# Reading a nanobody interface on a Cohaesibacter haloacid dehalogenase

A helical glutamate, met by a pair of binder tyrosines, marks this site on the target, a Cohaesibacter protein of the haloacid dehalogenase superfamily (subfamily IA, variant 3). The binder is a 123-residue nanobody. All structures and binding outcomes here are computed rather than measured.

Target sequence: MNSHPLSGTKAVIFDFDGVLVDSEPISLGELKNSFEEHGIEMEWSALVKGFLGTAPRDITTFMHEKTGRDPAGVFPEGWHNRVMARMEQGLTMISGAEALLDKLDADGIPYCIASGSSPDRLQLALSKIGQEKRFEGRSFSTEMVPNGKPAPDIFLHAAKALNVDPKDCMVVEDGIAGTVGAKAAGVGRIVGLVGGSHLNDDELRAMHGKALTEAGSDLIIKTLDDLLA

Starting nanobody: DVQLVESGGGLVQAGGSLRLSCAASGFTVRDYYIYWGRQAPGKGREWVSGIRPKSNKKYYASSVKGRFTISRDNAKNTLYLQMNNLKPEDTALYYCATSDDYDYNGVGSRAYWGQGTQVTVSS

Predicted complex (target, then binder):
């Protein structure tokens, strides 16, 4: 049975971080630690507002501009290593994610991952949430295409791999760059998810939802359960 | 200019081995994330194995783990893929690649690939 949000959808393309896995608290938490190591103090809300989904080169530039020093081993390599270490300790799926994937399987709706994460991070994360077999051959990193988000490349790649016209695909994204990329790819519907635990108050969640709408999301949801209806 | 030139492909029987090489120029393989991908006929590109900059941390797709080994020789600026116990499913164009975004969140990244070397595994 198709829900109203999934009506007419022939395939679903998922962002990974903040959509299927609740990994953004780890990523942003370690970014905060990198900032502190580099002499930058920042409150959580400011960190989320300023740096969620920000290109690593822009973060590096910010750290240099704030302190007059290059972050060198502190970021991005030091950050990445600490993120990987924390993910080794444990990682949680976004609430409702596994149920949604089970429903798509039951309904015969194909799906895949289109992630900005490096292949090694993606592989580790999939292993830690027990979903690696589910996504074998159906997980794509931006390193598999010429240009990363916000270019449309990964979404065009994903739609082709699923053998579905982009206009018949739904994209579920939590990031501005990915939303812009999905729009540029001509996907049929873009769902913005603001359900990651890094968005820890209603004001922050509302601001991010507005940003996703402005970037091209057709629908903002707080929980993946809204797609189960 | 970034250049990546793969070699070592060929025809091999199932259960056999091949060693692929990727000669890099225009950047230092020690300092950049560099990886092997492959593209089977009629399919999209698939990540196979990568090695992190400056460290020796290595990662493998589940389909090749335990059979393939990635390595690099920083003095020769060359990446290698040792492929053992090859299966017909491993038949693909194998390419090495690097990205200008080594923190791997992918936003604004640009990837560079070689032309690839063909591996054909007969049963």
């Amino acid at each position: 049975m198709n829900s109203h949000p999934l009506s007419g959808t022939k395939a679903v393309i998922f962002d990974f971080d903040g959509v299927l896995v609740d990994s953004e608290p780890i990523s942003l938490g370690e970014l905060k630690n990198s900032f502190e190591e580099h002499g930058i103090e920042m409150e959580w809300s400011a960190l989320v507002k300023g740096f969620l989904g920000t290109a690593p080169r822009d973060i590096t530039t910010f750290m240099h501009e704030k302190t007059g020093r290059d972050p060198a081993g502190v970021f991005p390599e030091g950050w990445h290593n600490r993120v990987m270490a924390r993910m080794e300790q444990g990682l949680t799926m976004i609430s409702g994610a596994e149920a949604l994937l089970d429903k798509l399987d039951a309904d015969g709706i194909p799906y895949c991952i289109a992630s900005g994460s490096s292949p090694d991070r993606l592989q580790l994360a999939l292993s830690k949430i027990g979903q690696e077999k589910r996504f074998e051959g159906r997980s794509f990193s931006t390193e598999m295409v010429p240009n990363g988000k916000p270019a449309p490349d990964i979404f065009l790649h994903a739609a082709k791999a699923l053998n579905v016209d982009p206009k018949d695909c739904m994209v579920v994204e939590d990031g501005i760059a990915g939303t812009v990329g999905a729009k540029a790819a001509g996907v049929g519907r873009i769902v913005g998810l603001v359900g990651g635990s890094h968005l820890n108050d209603d004001e922050l969640r509302a601001m991010h939802g507005k940003a996703l709408t402005e970037a091209g999301s057709d629908l903002i949801i707080k929980t993946l359960d809204d797609l189960l209806a | 200019d970034v250049q990546l030139v793969e070699s070592g492909g060929g025809l091999v029987q199932a259960g056999g081995s091949l060693r692929l090489s990727c000669a890099a120029s225009g950047f230092t393989v020690r300092d950049y994330y560099i990886y092997w991908g492959r593209q089977a006929p009629g399919k999209g590109r698939e990540w196979v194995s990568g090695i992190r900059p400056k460290s020796n941390k290595k990662y493998y797709a589940s389909s090749v783990k335990g059979r393939f080994t990635i390595s690099r020789d920083n003095a020769k600026n060359t990446l290698y893929l040792q492929m053992n116990n090859l299966k017909p499913e491993d038949t693909a164009l194998y390419y090495c690649a690097t990205s200008d975004d080594y923190d791997y969140n992918g936003v604004g990244s640009r990837a560079y690939w070689g032309q690839g070397t063909q591996v054909t595994v007969s049963s």

Numbering runs sequentially along each chain, without an antibody scheme. That glutamate is target E143, and the tyrosines are Y33 and Y35 of CDR1, the first binding loop. Each mutant is compared with the parent, the best design so far. Changes always refer to the binder.

## K54R

Q: Does K54R favour binding or disfavour it?

A: It favours predicted binding and is carried forward. In CDR2, K54 has no steady contact, while arginine just reaches target E77. Its longer, positively charged side chain may suit that acid, though so faint a contact is thin evidence.

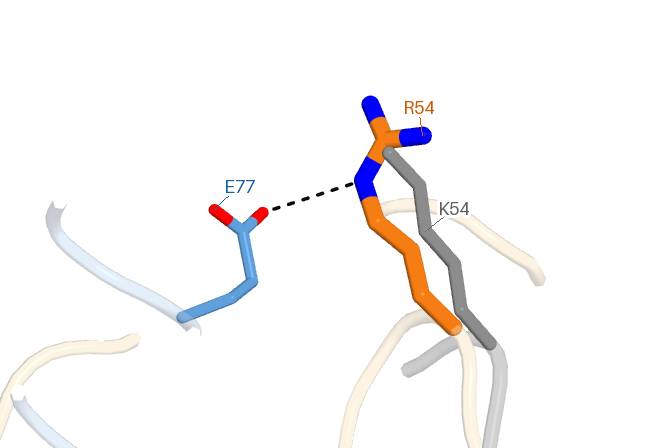
K54R beside target E77, with the old side chain gray, the new one orange and the target blue. In every panel, a dashed line is a polar contact in that particular model; the text counts only contacts that most of the models share.

## D103G

Q: Does D103G impair binding to the target?

A: No, it improves predicted binding and is kept. The CDR3 aspartate rests against target P56, whereas glycine makes a backbone hydrogen bond to target R121. Binder S109 also gains a hydrogen bond to the backbone of target G148. Glycine's flexibility may let the loop settle more comfortably.

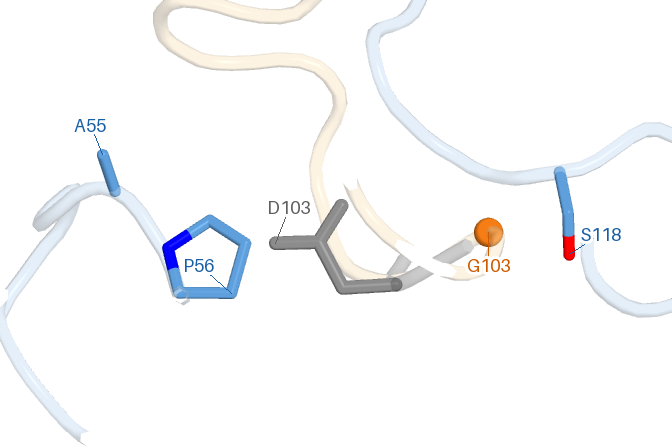
D103G with target A55, P56 and S118.

## R52Y and Y59K

Q: Do R52Y and Y59K improve binding?

A: No, they make predicted binding worse, so the parent stays. In CDR2, Y52 hydrogen-bonds to target H80 and D120 but lacks arginine's salt bridge to D120 and hydrogen bond to S118. K59 keeps the old tyrosine's contact with target D120 but loses M84.

Elsewhere, binder D101 leaves target P56, and gains that include hydrogen bonds to target E77 and N81 do not rescue the mutant. The lost salt bridge may matter, but the two changes cannot be separated.

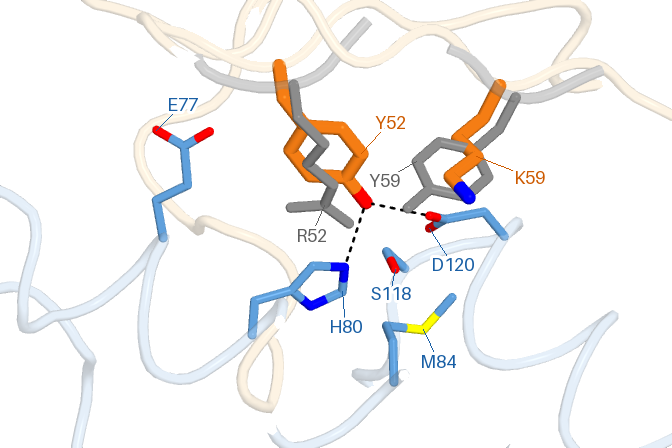
R52Y and Y59K with target E77, H80, M84, S118 and D120.

## K57N

Q: Is it true, as a colleague thinks, that the K57N mutant binds more poorly than the parent?

A: No, it is predicted to bind more strongly and becomes the parent. Either residue at this CDR2 position only grazes target N81, so local contacts do not explain the gain. A new hydrogen bond from the backbone of binder S62 to target Q123 may contribute.

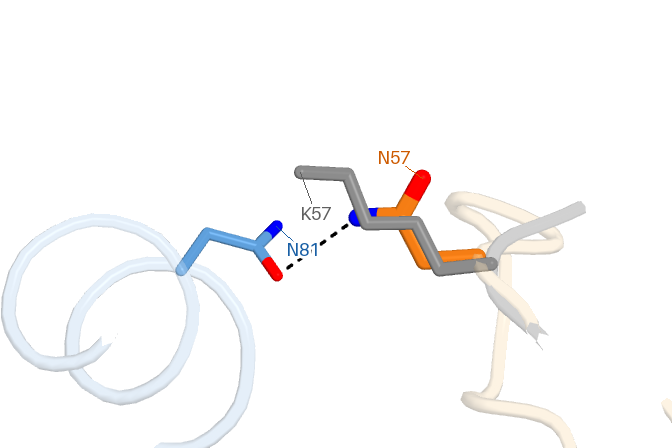
K57N beside target N81.

## D101W and A111F

Q: Is this binder improved by D101W and A111F?

A: It appears not; predicted binding worsens greatly, and both are dropped. In the parent's CDR3, D101 lies against target P56, close to the like charge of E143, and A111 shares a backbone hydrogen bond with target P146. The mutant cannot be placed reliably, so its contacts are unknown. Either aromatic side chain might be too bulky here.

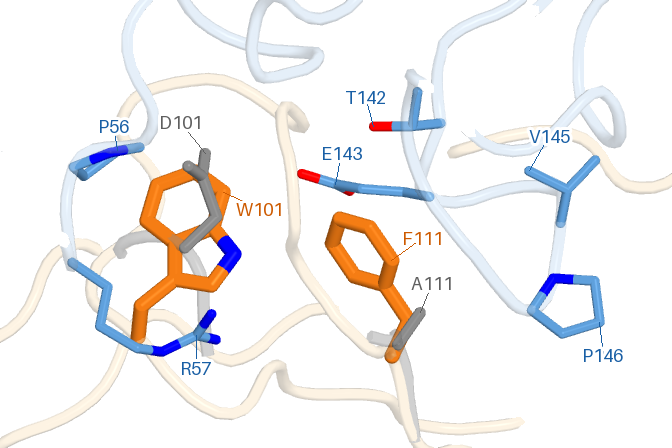
D101W and A111F with target P56, R57, T142, E143, V145 and P146.

## Y102D and A111K

Q: Do Y102D and A111K undermine what the parent already does well?

A: No, they build on it, improving predicted binding, and both CDR3 changes are kept. K111 retains the backbone bond to target P146 and now packs against that proline too. D102 only brushes target P76, where the tyrosine made fuller contact.

Binder Y104 gains packing with target P76, as do binder W47 with E143 and binder Y59 with P119. Binder R52 loses its hydrogen bond to target H80 but escapes the like charge of R121. Lysine may suit the acidic surroundings of E143, although neither change can take sole credit.

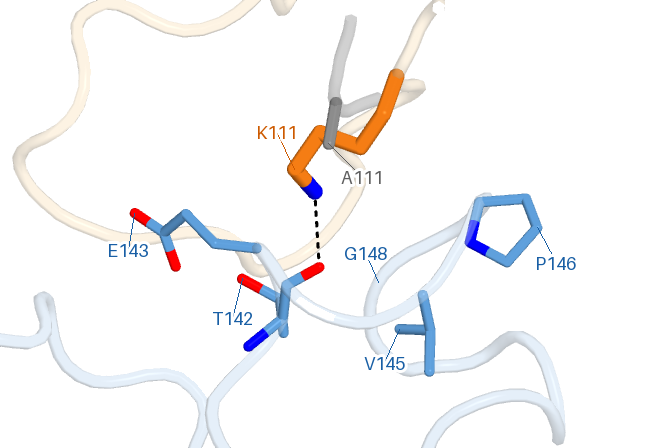
A111K with target T142, E143, V145, P146 and G148.

## R52T

Q: Does R52T favour binding or disfavour it?

A: It strongly disfavours predicted binding, and the parent stands. R52 in CDR2 lies against target H80 and forms a salt bridge with D120; the mutant has no dependable bound arrangement. Threonine and the earlier tyrosine are both neutral, suggesting that this spot prefers a long, positive side chain.

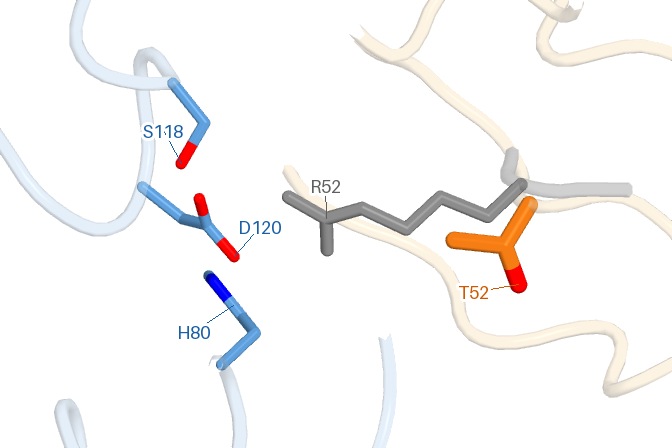
R52T laid onto the parent's pose, with target H80, S118 and D120.

## S109M

Q: Does S109M impair binding to the target?

A: Yes, predicted binding is severely impaired, so serine stays. Both residues make the same backbone hydrogen bond from CDR3 to target G148. Binder Y59 loses its contact with target P119, which hardly explains so large a drop. Methionine may be too large where the two backbones meet.

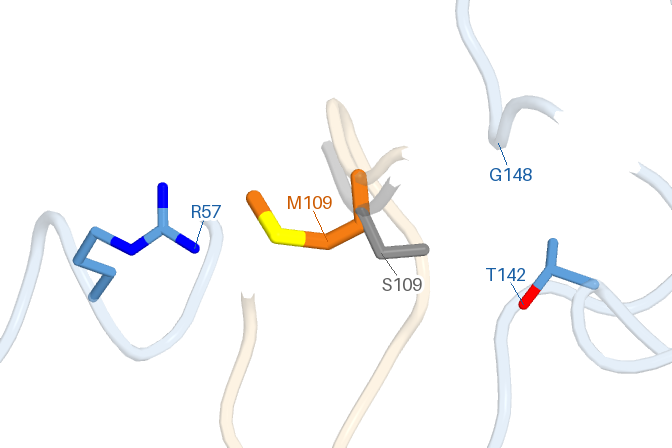
S109M with target R57, T142 and G148.

## R54N and N57K

Q: Do R54N and N57K improve binding?

A: No, they make predicted binding worse, and neither CDR2 change is kept. Position 54 has no steady contact before or after. N57 skims target E77, whereas K57 hydrogen-bonds to target N81; binder Y59 slips off target P119. The result agrees with the earlier single changes at these positions, without showing which matters more.

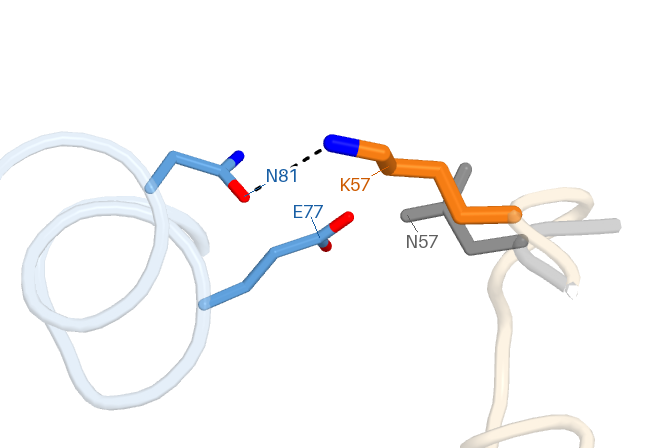
N57K with target E77 and N81.

## N105D

Q: Is a colleague right that the N105D mutant binds more poorly than the parent?

A: No, predicted binding is comparable, and the parent keeps N105. Aspartate preserves this CDR3 position's contact with target P56 and adds a salt bridge to R121, which also bonds to the backbone of binder Y104. The cost of stripping water from the new charge may cancel these gains.

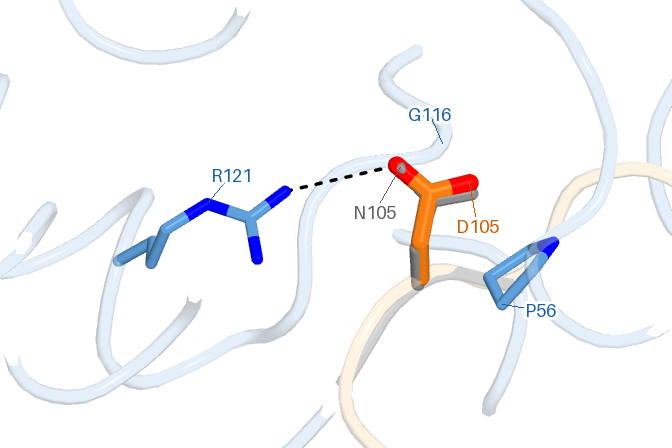
N105D with target P56, G116 and R121.

## K111L

Q: Is this binder improved by K111L?

A: It appears not; predicted binding falls sharply, so lysine stays in CDR3. Leucine keeps both the backbone bond and the packing with target P146 and adds contact with E143 and V145, while binder Y59 loses target P119. Replacing a positive charge with a greasy group beside acidic E143 may outweigh the extra packing.

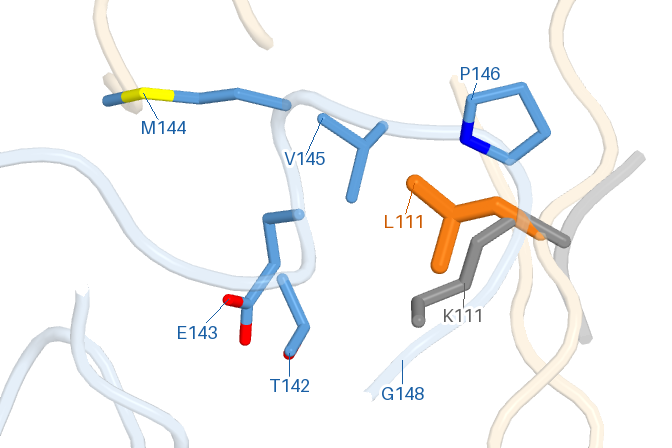
K111L with target T142, E143, M144, V145, P146 and G148.

## Y104R

Q: Does Y104R undermine what the parent already does well?

A: Yes, predicted binding is far worse, and the change is dropped. The CDR3 tyrosine lies across target P76, E77 and H80, while the mutant yields no trustworthy placement. A flat ring probably suits this helical surface better than a flexible, charged chain.

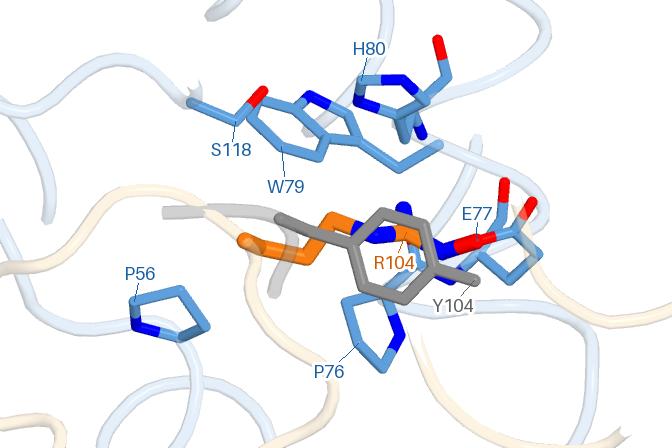
Y104R with target P56, P76, E77, W79, H80 and S118.

## R110V and K111Y

Q: Do R110V and K111Y favour binding or disfavour it?

A: They heavily disfavour predicted binding, so the parent stays. In CDR3, either residue at 110 only grazes target P146 and N147. Y111 keeps lysine's contacts with target P146, hydrogen-bonds to T142 and presses against T142 and E143.

Elsewhere, binder Y104 trades target E77 for W79, and binder N105 gains a bond to the backbone of target T54. Binder W47 and Y59 lose target E143 and P119, respectively. Bulk at 111 or the loss of positive charge could be responsible, but neither change is isolated.

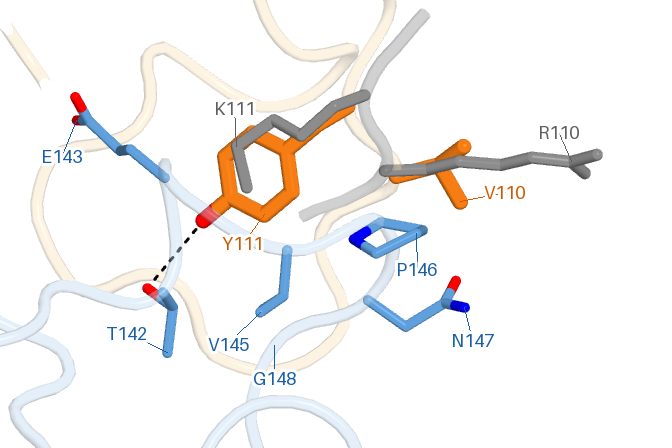
R110V and K111Y with target T142, E143, V145, P146, N147 and G148.

## Y35F

Q: Does Y35F impair binding to the target?

A: No; predicted binding is about the same, and the parent keeps Y35. Phenylalanine in CDR1 still rests on target E143 but cannot hydrogen-bond to its backbone, and binder R52 loses its packing with target H80. The hydroxyl appears dispensable.

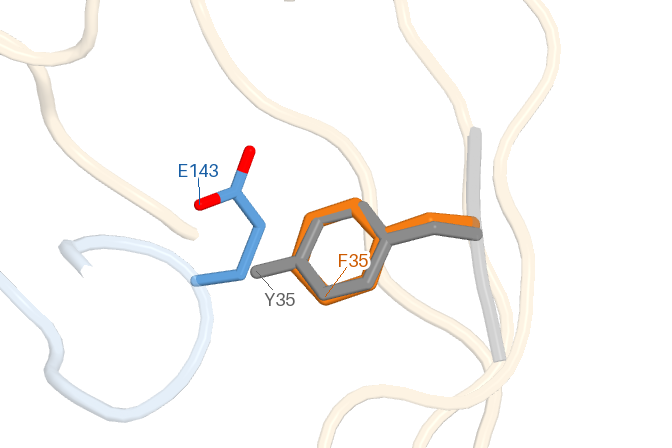
Y35F beside target E143.

## The best design and what this target wants

The best design carries K54R, K57N, Y102D, D103G and A111K. It is predicted to bind far better than the start, with a confidently modelled interface.

Final sequence: DVQLVESGGGLVQAGGSLRLSCAASGFTVRDYYIYWGRQAPGKGREWVSGIRPRSNNKYYASSVKGRFTISRDNAKNTLYLQMNNLKPEDTALYYCATSDDDGYNGVGSRKYWGQGTQVTVSS

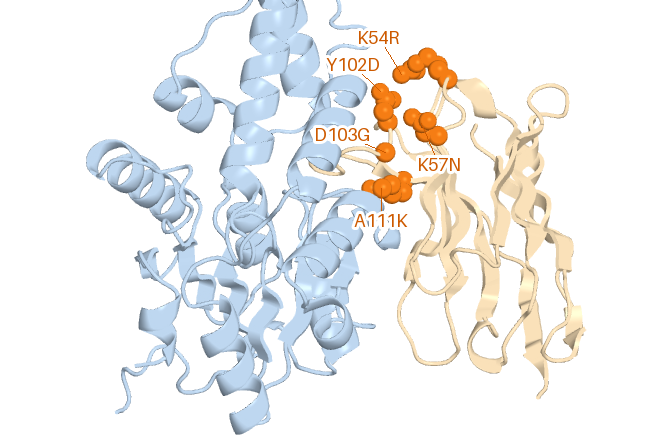
The whole final complex, with the target pale blue, the binder pale orange and side chains that differ from the start as orange spheres.

The predictions favour a CDR3 that pairs backbone with backbone: binder G106, G108, S109 and K111 meet target G116, K149, G148 and P146, respectively. Around it, binder Y33, Y35 and W47 gather at target E143, binder Y59 covers target P119 and D120, and binder W113 covers target V145 and P146.

On the binder, they favour arginine at 52 for target D120, tyrosine at 104 for the helix bearing target P76, and lysine at 111. Glycine suits 103 and serine suits 109, while arginine at 54 and asparagine at 57 are preferred despite scant contact. Position 35 accepts tyrosine or phenylalanine, and 105 accepts asparagine or aspartate.

They argue against neutral replacements at 52, arginine at 104, and bulky hydrophobic side chains at 109 or 111, even where these add contacts.